A nanobody against a DUF4253 protein, edit by edit

The starting design is a 112-residue nanobody aimed at a DUF4253 domain-containing protein from Actinomycetaceae. Its three binding loops, CDR1 to CDR3, lie across a pair of strands and their acidic surroundings, while its framework rests on a proline-rich target loop. Every structure and change in binding described here is computed, not measured.

Target: MVSLKGDTMTPSVTTPLRPPLYSTYGWTERLGILDLLTPFFLSCPDSSDFVRFEGLGATEAEALLEIMPADALLDQQNNGPYLCELLRLAVERPGVTLSGYRIAPPRWDERISVDGVSIPQAPDLPEAIPSDPLVLYKWPKLRALLALNSAIGEPDELLALPLEGGGYGWWIWWD

Starting nanobody: EVQLVESGGGLVQAGGSLRLSCVASGIISRLRVPAWYRQPPGNERDWVATISPRGRDYADSVKGRFTVSRDNAKNTLYLQMNSLEPEDTATYYCWDQKHKIWGQGTLVTVSS

Predicted starting complex, target first:
Amino acid sequence: MVSLKGDTMTPSVTTPLRPPLYSTYGWTERLGILDLLTPFFLSCPDSSDFVRFEGLGATEAEALLEIMPADALLDQQNNGPYLCELLRLAVERPGVTLSGYRIAPPRWDERISVDGVSIPQAPDLPEAIPSDPLVLYKWPKLRALLALNSAIGEPDELLALPLEGGGYGWWIWWD
Amino acid sequence: EVQLVESGGGLVQAGGSLRLSCVASGIISRLRVPAWYRQPPGNERDWVATISPRGRDYADSVKGRFTVSRDNAKNTLYLQMNSLEPEDTATYYCWDQKHKIWGQGTLVTVSS
Repeated sequence: MVSLKGDTMTPSVTTPLRPPLYSTYGWTERLGILDLLTPFFLSCPDSSDFVRFEGLGATEAEALLEIMPADALLDQQNNGPYLCELLRLAVERPGVTLSGYRIAPPRWDERISVDGVSIPQAPDLPEAIPSDPLVLYKWPKLRALLALNSAIGEPDELLALPLEGGGYGWWIWWD
Repeated sequence: EVQLVESGGGLVQAGGSLRLSCVASGIISRLRVPAWYRQPPGNERDWVATISPRGRDYADSVKGRFTVSRDNAKNTLYLQMNSLEPEDTATYYCWDQKHKIWGQGTLVTVSS
């Protein structure tokens, strides 16, 4: 079990650096993940130790499932599902895209986290209706159909997302 | 507990403009996926507009005339209503999805 919120140790003059969260420092660059994500970053990844990405699709998700450390695939954005569940969803369902962020080395908590997913409408999913104020009551069925089994409680955002060309899909986001 | 308080309603002539505000208060620090709804006299509540980090969305009947916006520092949701028509007459409500709370409403009357 890996906690995303570790305790801060009080350092001493001789205390070693904090152990890395998932793999040796620099693993997101060394494994080619930084390069894979580069087209999707919203700002230059050199500009900050925290940079967001959007629009990550099936090709990138499949690559991430193959190359990421096993522990990193169990990353959770708080009450959200495991990263591997979201990556699988993007591989399996046409047009699904992921958003999230990279924490860069030398931060001890270097990682790739996914906090949001855009899901085009599909015949097997409930209709995403922008006018429905009670949309969160659809979450238990949607969670089951998407097999997001590790998610806890309700997402922080669940809404109908307008699609280019008309109609609506789902947007799901965890804080 | 989040409380939502709408203001800015009133009587306006057709073609006029109004700006509605919805202020969130209580111990909850931030609106999450807030929206505007309206209830015309004798009718059910209809969706008007929603704002989220993914963008803004509007009912067809108000698209191009209404603009939803927010000010996170003031924890406030806004609705700018331009080119008002008599059919826009309604009580306007603020809604916050995360907390599942409605405001008490502000009345807009558009005279012809």

Residues are numbered sequentially along each chain, without an antibody numbering scheme. The nanobody's framework residues Y37, W47 and W102 cover the target's P130, S131 and P133. CDR1 faces the target's E157, L159 and D175, CDR2 reaches L161, Y168 and W171, and CDR3 meets P133, L136, E154 and D156. Each step edits the nanobody, starting from the best design so far and being compared with it.

The first step is R32->E in CDR1, replacing an arginine that forms a salt bridge with the target's D175. The variant is predicted to bind much more weakly and is dropped. It has no reliable placement on the target, but a likely cause is repulsion between the new glutamate and this acidic patch.

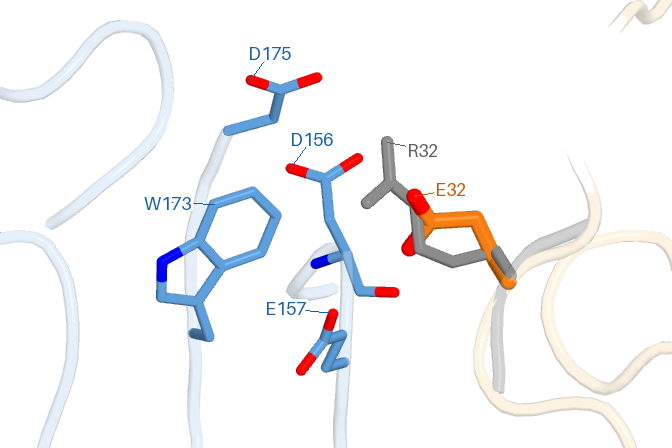
R32->E laid onto the earlier design's pose near target D156, E157 and D175, with the old side chain gray, the new one orange and target residues blue. Only one of the repeated predictions is pictured each time, with dashes for its possible hydrogen bonds; the text follows the consensus of the predictions, so the two can differ.

Next come I28->T, R54->A and K100->E. I28 in CDR1 has no lasting contact, R54 in CDR2 pairs with the target's E54 and lies against L161 and W171, and K100 in CDR3 touches L136 and pairs with E154. The combination is predicted to be harmful and is set aside. T28 stays clear of the target, A54 keeps the packing without the salt bridge, and E100 puts a negative charge beside E154. Either charge change could contribute.

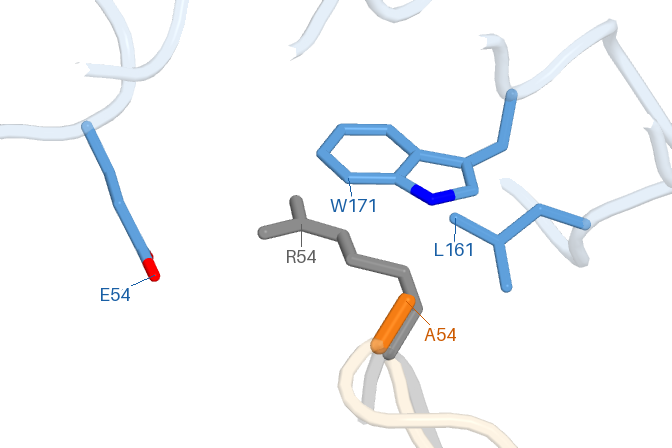
R54->A beside target E54, L161 and W171.

V33->H changes a CDR1 valine resting on the target's E157 and L159, while K100->I removes the lysine paired with E154. This design is predicted to bind far more weakly and is discarded. Its position is too uncertain to read contacts from. Histidine may crowd the strand, though the loss of the lysine cannot be judged separately.

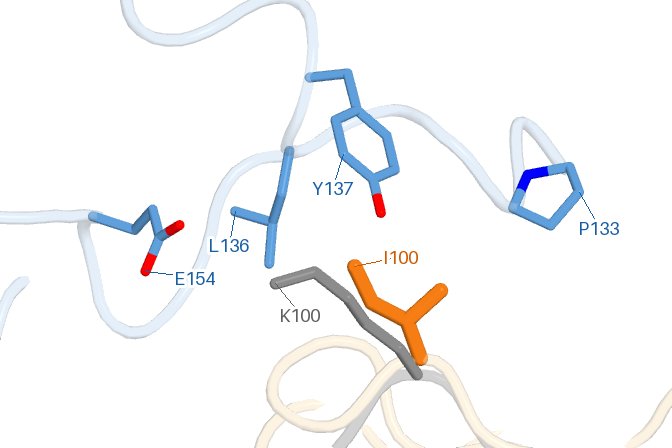
K100->I near target L136, Y137 and E154.

V33->G, on its own, removes the side chain lying on the target's E157 and L159. It is predicted to bind more tightly and becomes the best design so far. The glycine backbone hydrogen-bonds to E157, and the nanobody's R30 and R32 gain salt bridges to D175 and D156 respectively, although P53 and K100 each give up some packing. Losing the valine probably lets CDR1 settle closer to the target.

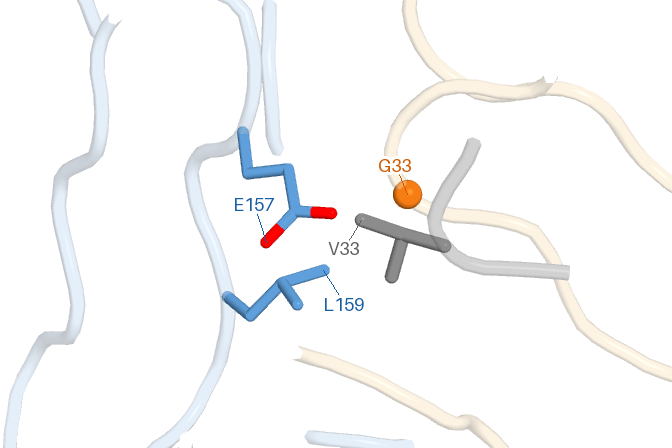
V33->G beside target E157 and L159.

The following step makes P53->R and R54->A in CDR2. The proline now sits against the target's W171 and W173, and the arginine hydrogen-bonds to S118 and touches L161 and W171. Much tighter binding is predicted, and both edits are carried forward. R53 lies along the tryptophans and E157, with a backbone hydrogen bond to E157, while A54 still touches W171. Unlike proline, arginine has a backbone NH to donate, which may outweigh its closeness to the target's positively charged R52. The step does not separate the two edits.

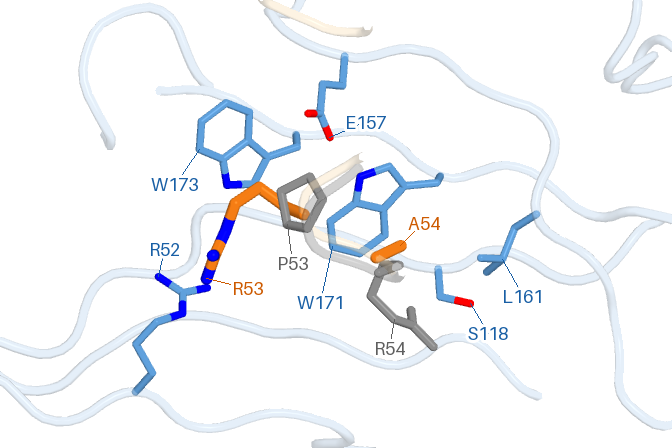
P53->R and R54->A among target R52, E157, W171 and W173.

S52->N enlarges a CDR2 serine that only grazes the target's E157, L159 and W171. The edit is predicted to be harmful, so serine stays. Asparagine packs against L159 and W171, and the nanobody's Q97 also reaches L159. These added contacts don't explain the result, although a larger polar group may be costly to bury here.

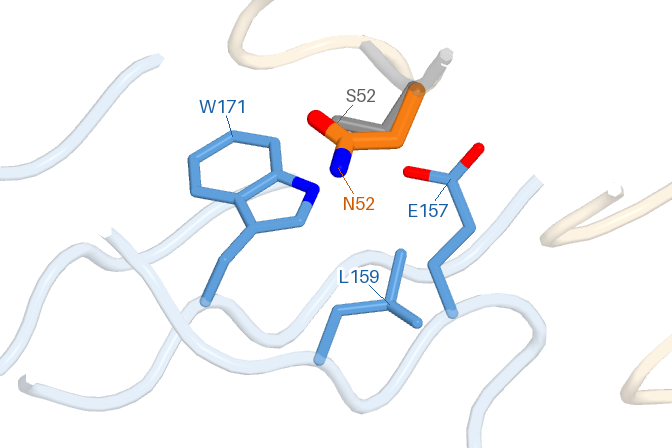
S52->N beside target E157, L159 and W171.

R53->Q, A54->K and D57->F all fall in CDR2. R53 lies on the target's E157 and tryptophans, A54 touches W171, and D57 touches P162 and hydrogen-bonds to Y168. The trio is predicted to bind more weakly and is not kept. Q53 holds the backbone bond but packs only on W173, K54 touches L161 and W171, and F57 meets L161 and P162 without bonding to Y168. The nanobody's Y37 also loses its bond to S131. The extra packing apparently fails to repay these losses.

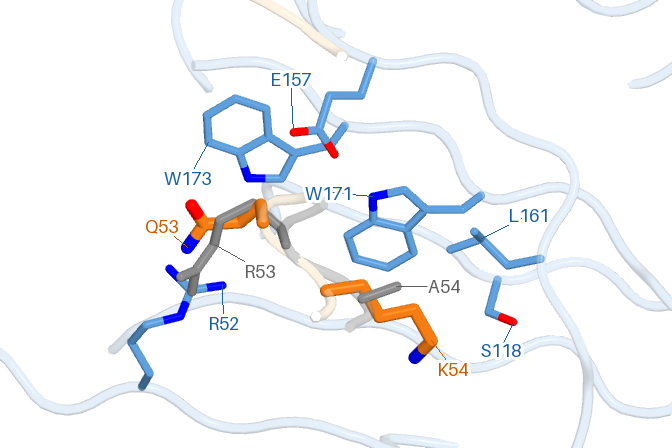
R53->Q and A54->K near target L161, W171 and W173.

Another step combines S52->Y with Q97->V and K98->Y in CDR3. S52 is hardly in contact, Q97 touches the target's L136 and bonds to the L158 backbone, and K98 pairs with D156 and bonds to the backbone of E154 and P155. Predicted binding is far weaker, and the edits are dropped. No trustworthy pose emerges, so crowding at 52 and lost polar contacts in CDR3 remain only possible causes.

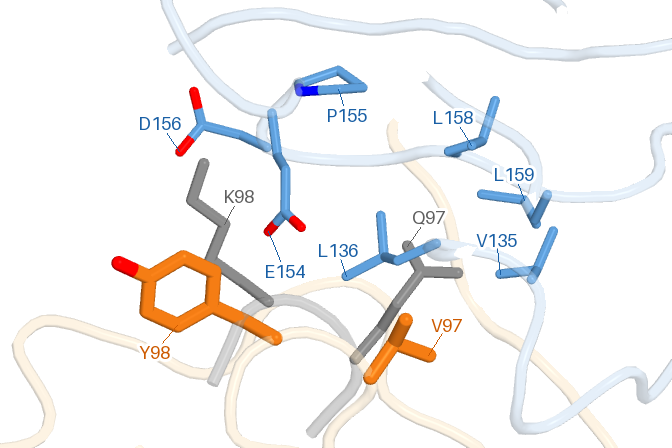
K98->Y and Q97->V near target L136, D156 and L158.

R32->K shortens the side chain paired with the target's D156 and D175, and Q97->I replaces the glutamine that touches L136 and bonds to L158. Together they are predicted to be harmful, and neither is retained. K32 preserves the salt bridges but no longer packs on D175. I97 moves to V135, and its side chain cannot form a hydrogen bond, which may be part of the cost.

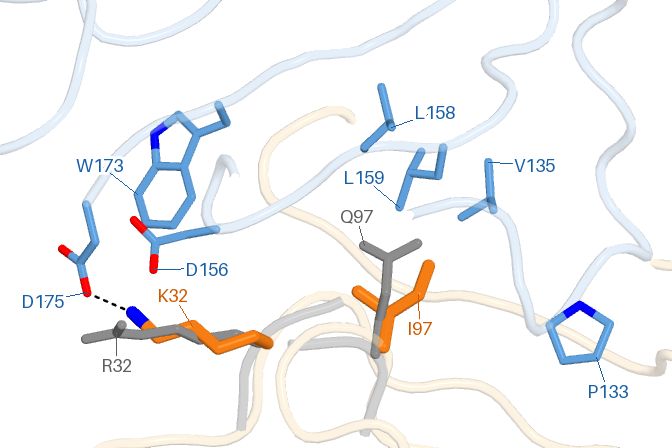
Q97->I and R32->K near target V135, D156, L158 and D175.

Q97->I then appears with P34->M and K100->R. P34 in CDR1 has no regular target contact, Q97 still bonds to the target's L158, and K100 touches Y137 and pairs with E154. This version is predicted to bind more tightly and becomes the best design so far. M34 stays off the target and I97 only brushes it, while R100 keeps the salt bridge and spans L136 and Y137. Elsewhere some contacts fade, while G33 bonds to E157 and S52 packs on L159. Arginine's wider reach or a reshaped CDR1 could be responsible, but no edit is isolated.

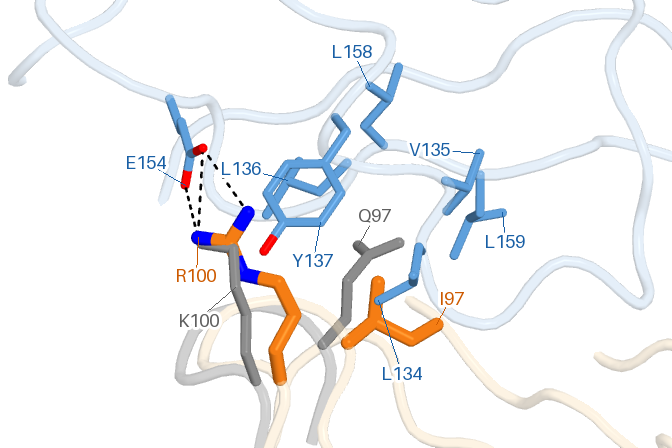
Q97->I and K100->R near target L136, Y137, E154 and L158.

The next edits are R30->D, S52->P and R53->Q. R30 pairs with the target's D175, S52 touches L159, and R53 lies against the target's R52, W171 and W173. Binding is predicted to weaken, so all are left behind. D30 brings a like charge up to D175, P52 touches L159 and L161, and both Q53 and its neighbor A54 are off W171. Repulsion and reduced tryptophan packing are plausible causes.

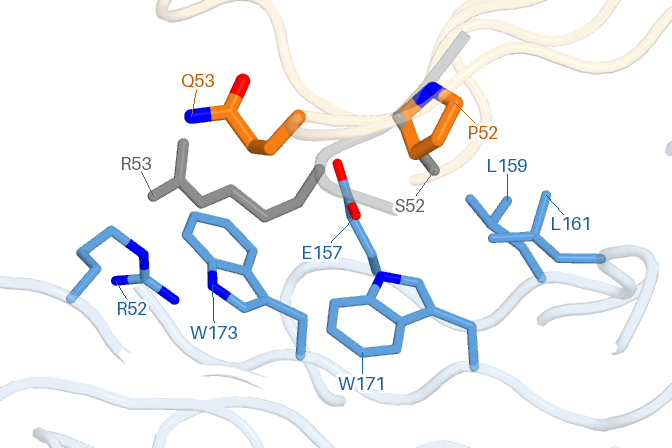
R53->Q and S52->P near target L159, W171 and W173.

R32->K now comes alone, replacing the arginine paired with the target's D156 and D175. It is predicted to be harmless, with no clear gain, so arginine stays. Lysine keeps those salt bridges and also touches W173, suggesting that either basic residue can serve in this design.

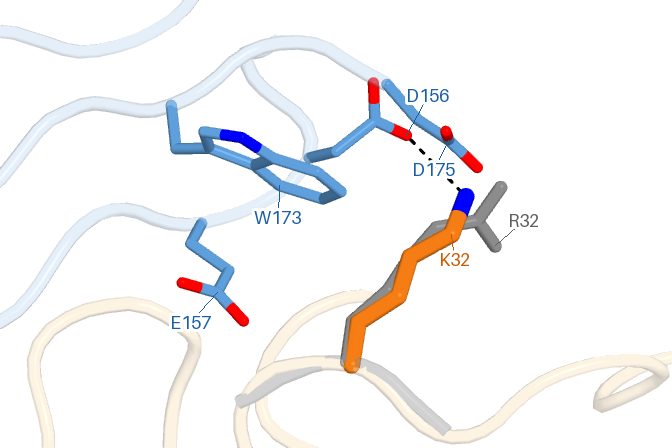
R32->K beside target D156, W173 and D175.

S52->K replaces the serine on the target's L159, and W95->F replaces a CDR3 tryptophan that covers P133 and L134 and bonds to the P133 backbone. The pair is predicted to be very harmful and is discarded. The model finds no dependable pose. Phenylalanine lacks tryptophan's hydrogen-bonding NH, and lysine may be too large for position 52, so either could be at fault.

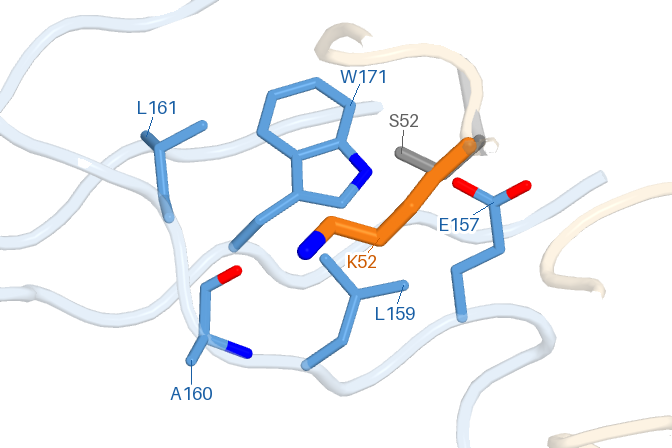
S52->K laid onto the earlier design's pose near target L159, L161 and W171.

I97->F puts a ring where isoleucine skims the target's V135, L136, L158 and L159. Predicted binding is about unchanged, and isoleucine remains. F97 packs against P133, V135 and L159, while the nanobody's S52 loses touch with L159, so the gain and loss may cancel.

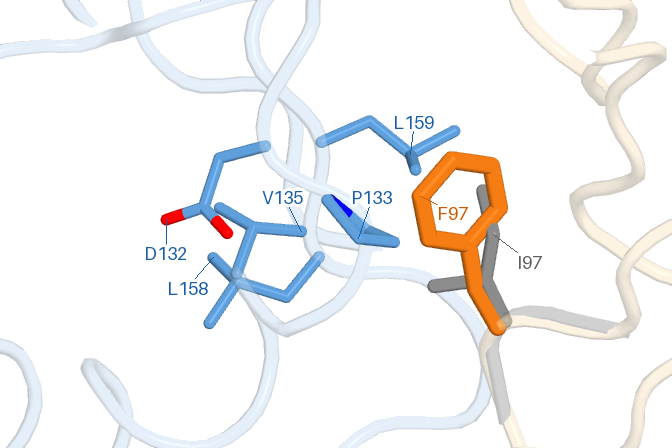
I97->F near target P133, V135 and L159.

R32->Y and R100->E replace two arginines, the first paired with the target's D156 and D175, the second paired with E154 and lying on L136 and Y137. The variant is predicted to bind about as tightly and is not adopted. Y32 packs against D156, E157, W173 and D175 and hydrogen-bonds to D175, while E100 retains only L136. Tyrosine's broad contact may offset a loss at 100. Evidently these salt bridges are not indispensable in the model.

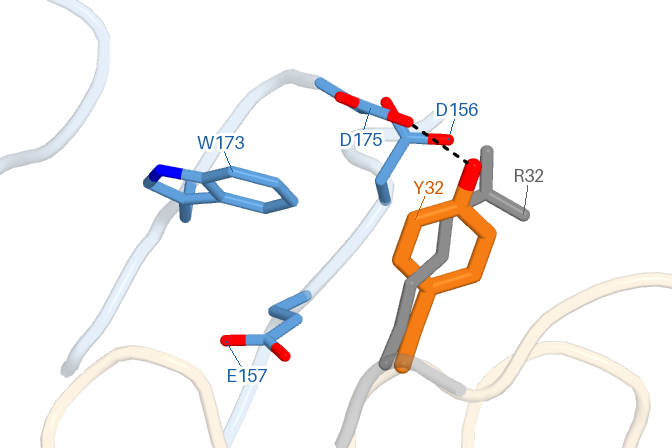
R32->Y beside target D156, E157, W173 and D175.

R53->T shortens the residue that lies on the target's R52, W171 and W173 and bonds to E157 through its backbone. The edit is predicted to be neutral, so arginine is retained. Threonine keeps the backbone bond, packs on E157 and W173, and adds hydrogen bonds to E157 and W171. Those bonds, and relief from the nearby positive charge, probably make up for its smaller surface.

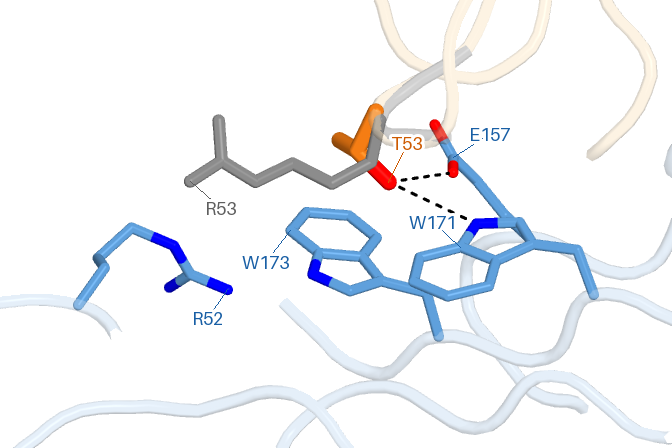
R53->T beside target E157, W171 and W173.

R53->G removes the side chain on the target's tryptophans, while R100->N replaces the arginine on L136, Y137 and E154. The design is predicted to bind much more weakly and is dropped. G53 keeps only the backbone bond to E157, and N100 scarcely reaches P133. The nanobody's Y37 also stops packing on P133, and W95 loses its bond to P133 and its contact with L134. Weakening two separate patches seems to loosen the hold on the target's loop as well.

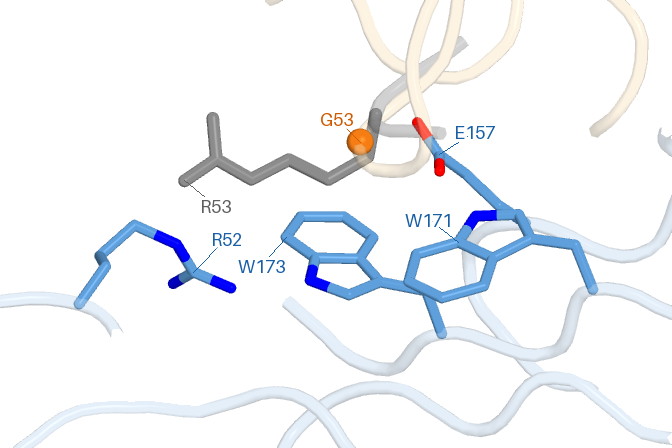
R53->G beside target E157, W171 and W173.

The best design overall carries V33->G, P34->M, P53->R, R54->A, Q97->I and K100->R. It has a confidently modelled interface and is predicted to bind much more tightly than the start.

Final nanobody: EVQLVESGGGLVQAGGSLRLSCVASGIISRLRGMAWYRQPPGNERDWVATISRAGRDYADSVKGRFTVSRDNAKNTLYLQMNSLEPEDTATYYCWDIKHRIWGQGTLVTVSS

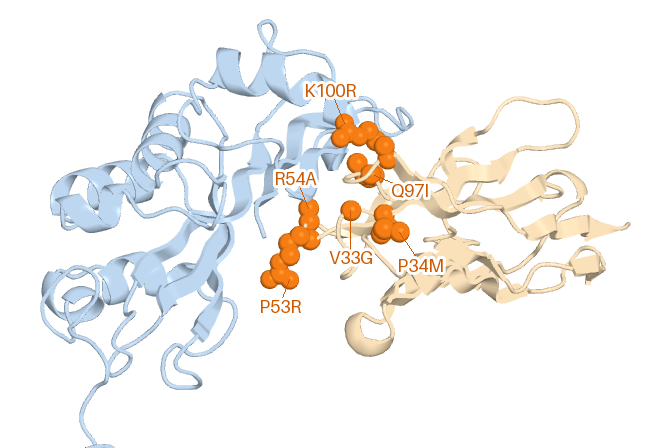
The final complex, with the target pale blue, the nanobody pale orange and side chains that differ from the start as orange spheres.

The predictions favor a binder that fits closely against the target's E157, with glycine at nanobody position 33 and a residue at 53 that offers a backbone hydrogen bond and engages W171 and W173, as arginine and threonine do. Serine suits 52, next to L159, since every replacement tried belongs to a design with weaker predicted binding. Alanine is enough at 54, and aspartate at 57 supplies a bond to Y168.

The target's acidic E154, D156 and D175 are met by basic residues at nanobody positions 30, 32, 98 and 100. Lysine can substitute at 32, as can tyrosine alongside glutamate at 100, while 97 accepts isoleucine or phenylalanine. The aromatic Y37, W47, W95 and W102 cover the target loop from P130 to L134 and look worth preserving, though none was edited alone. The predictions argue against acids facing D175, bulk at 33 or 52, and stripping the side-chain contacts from 53 and 100 together.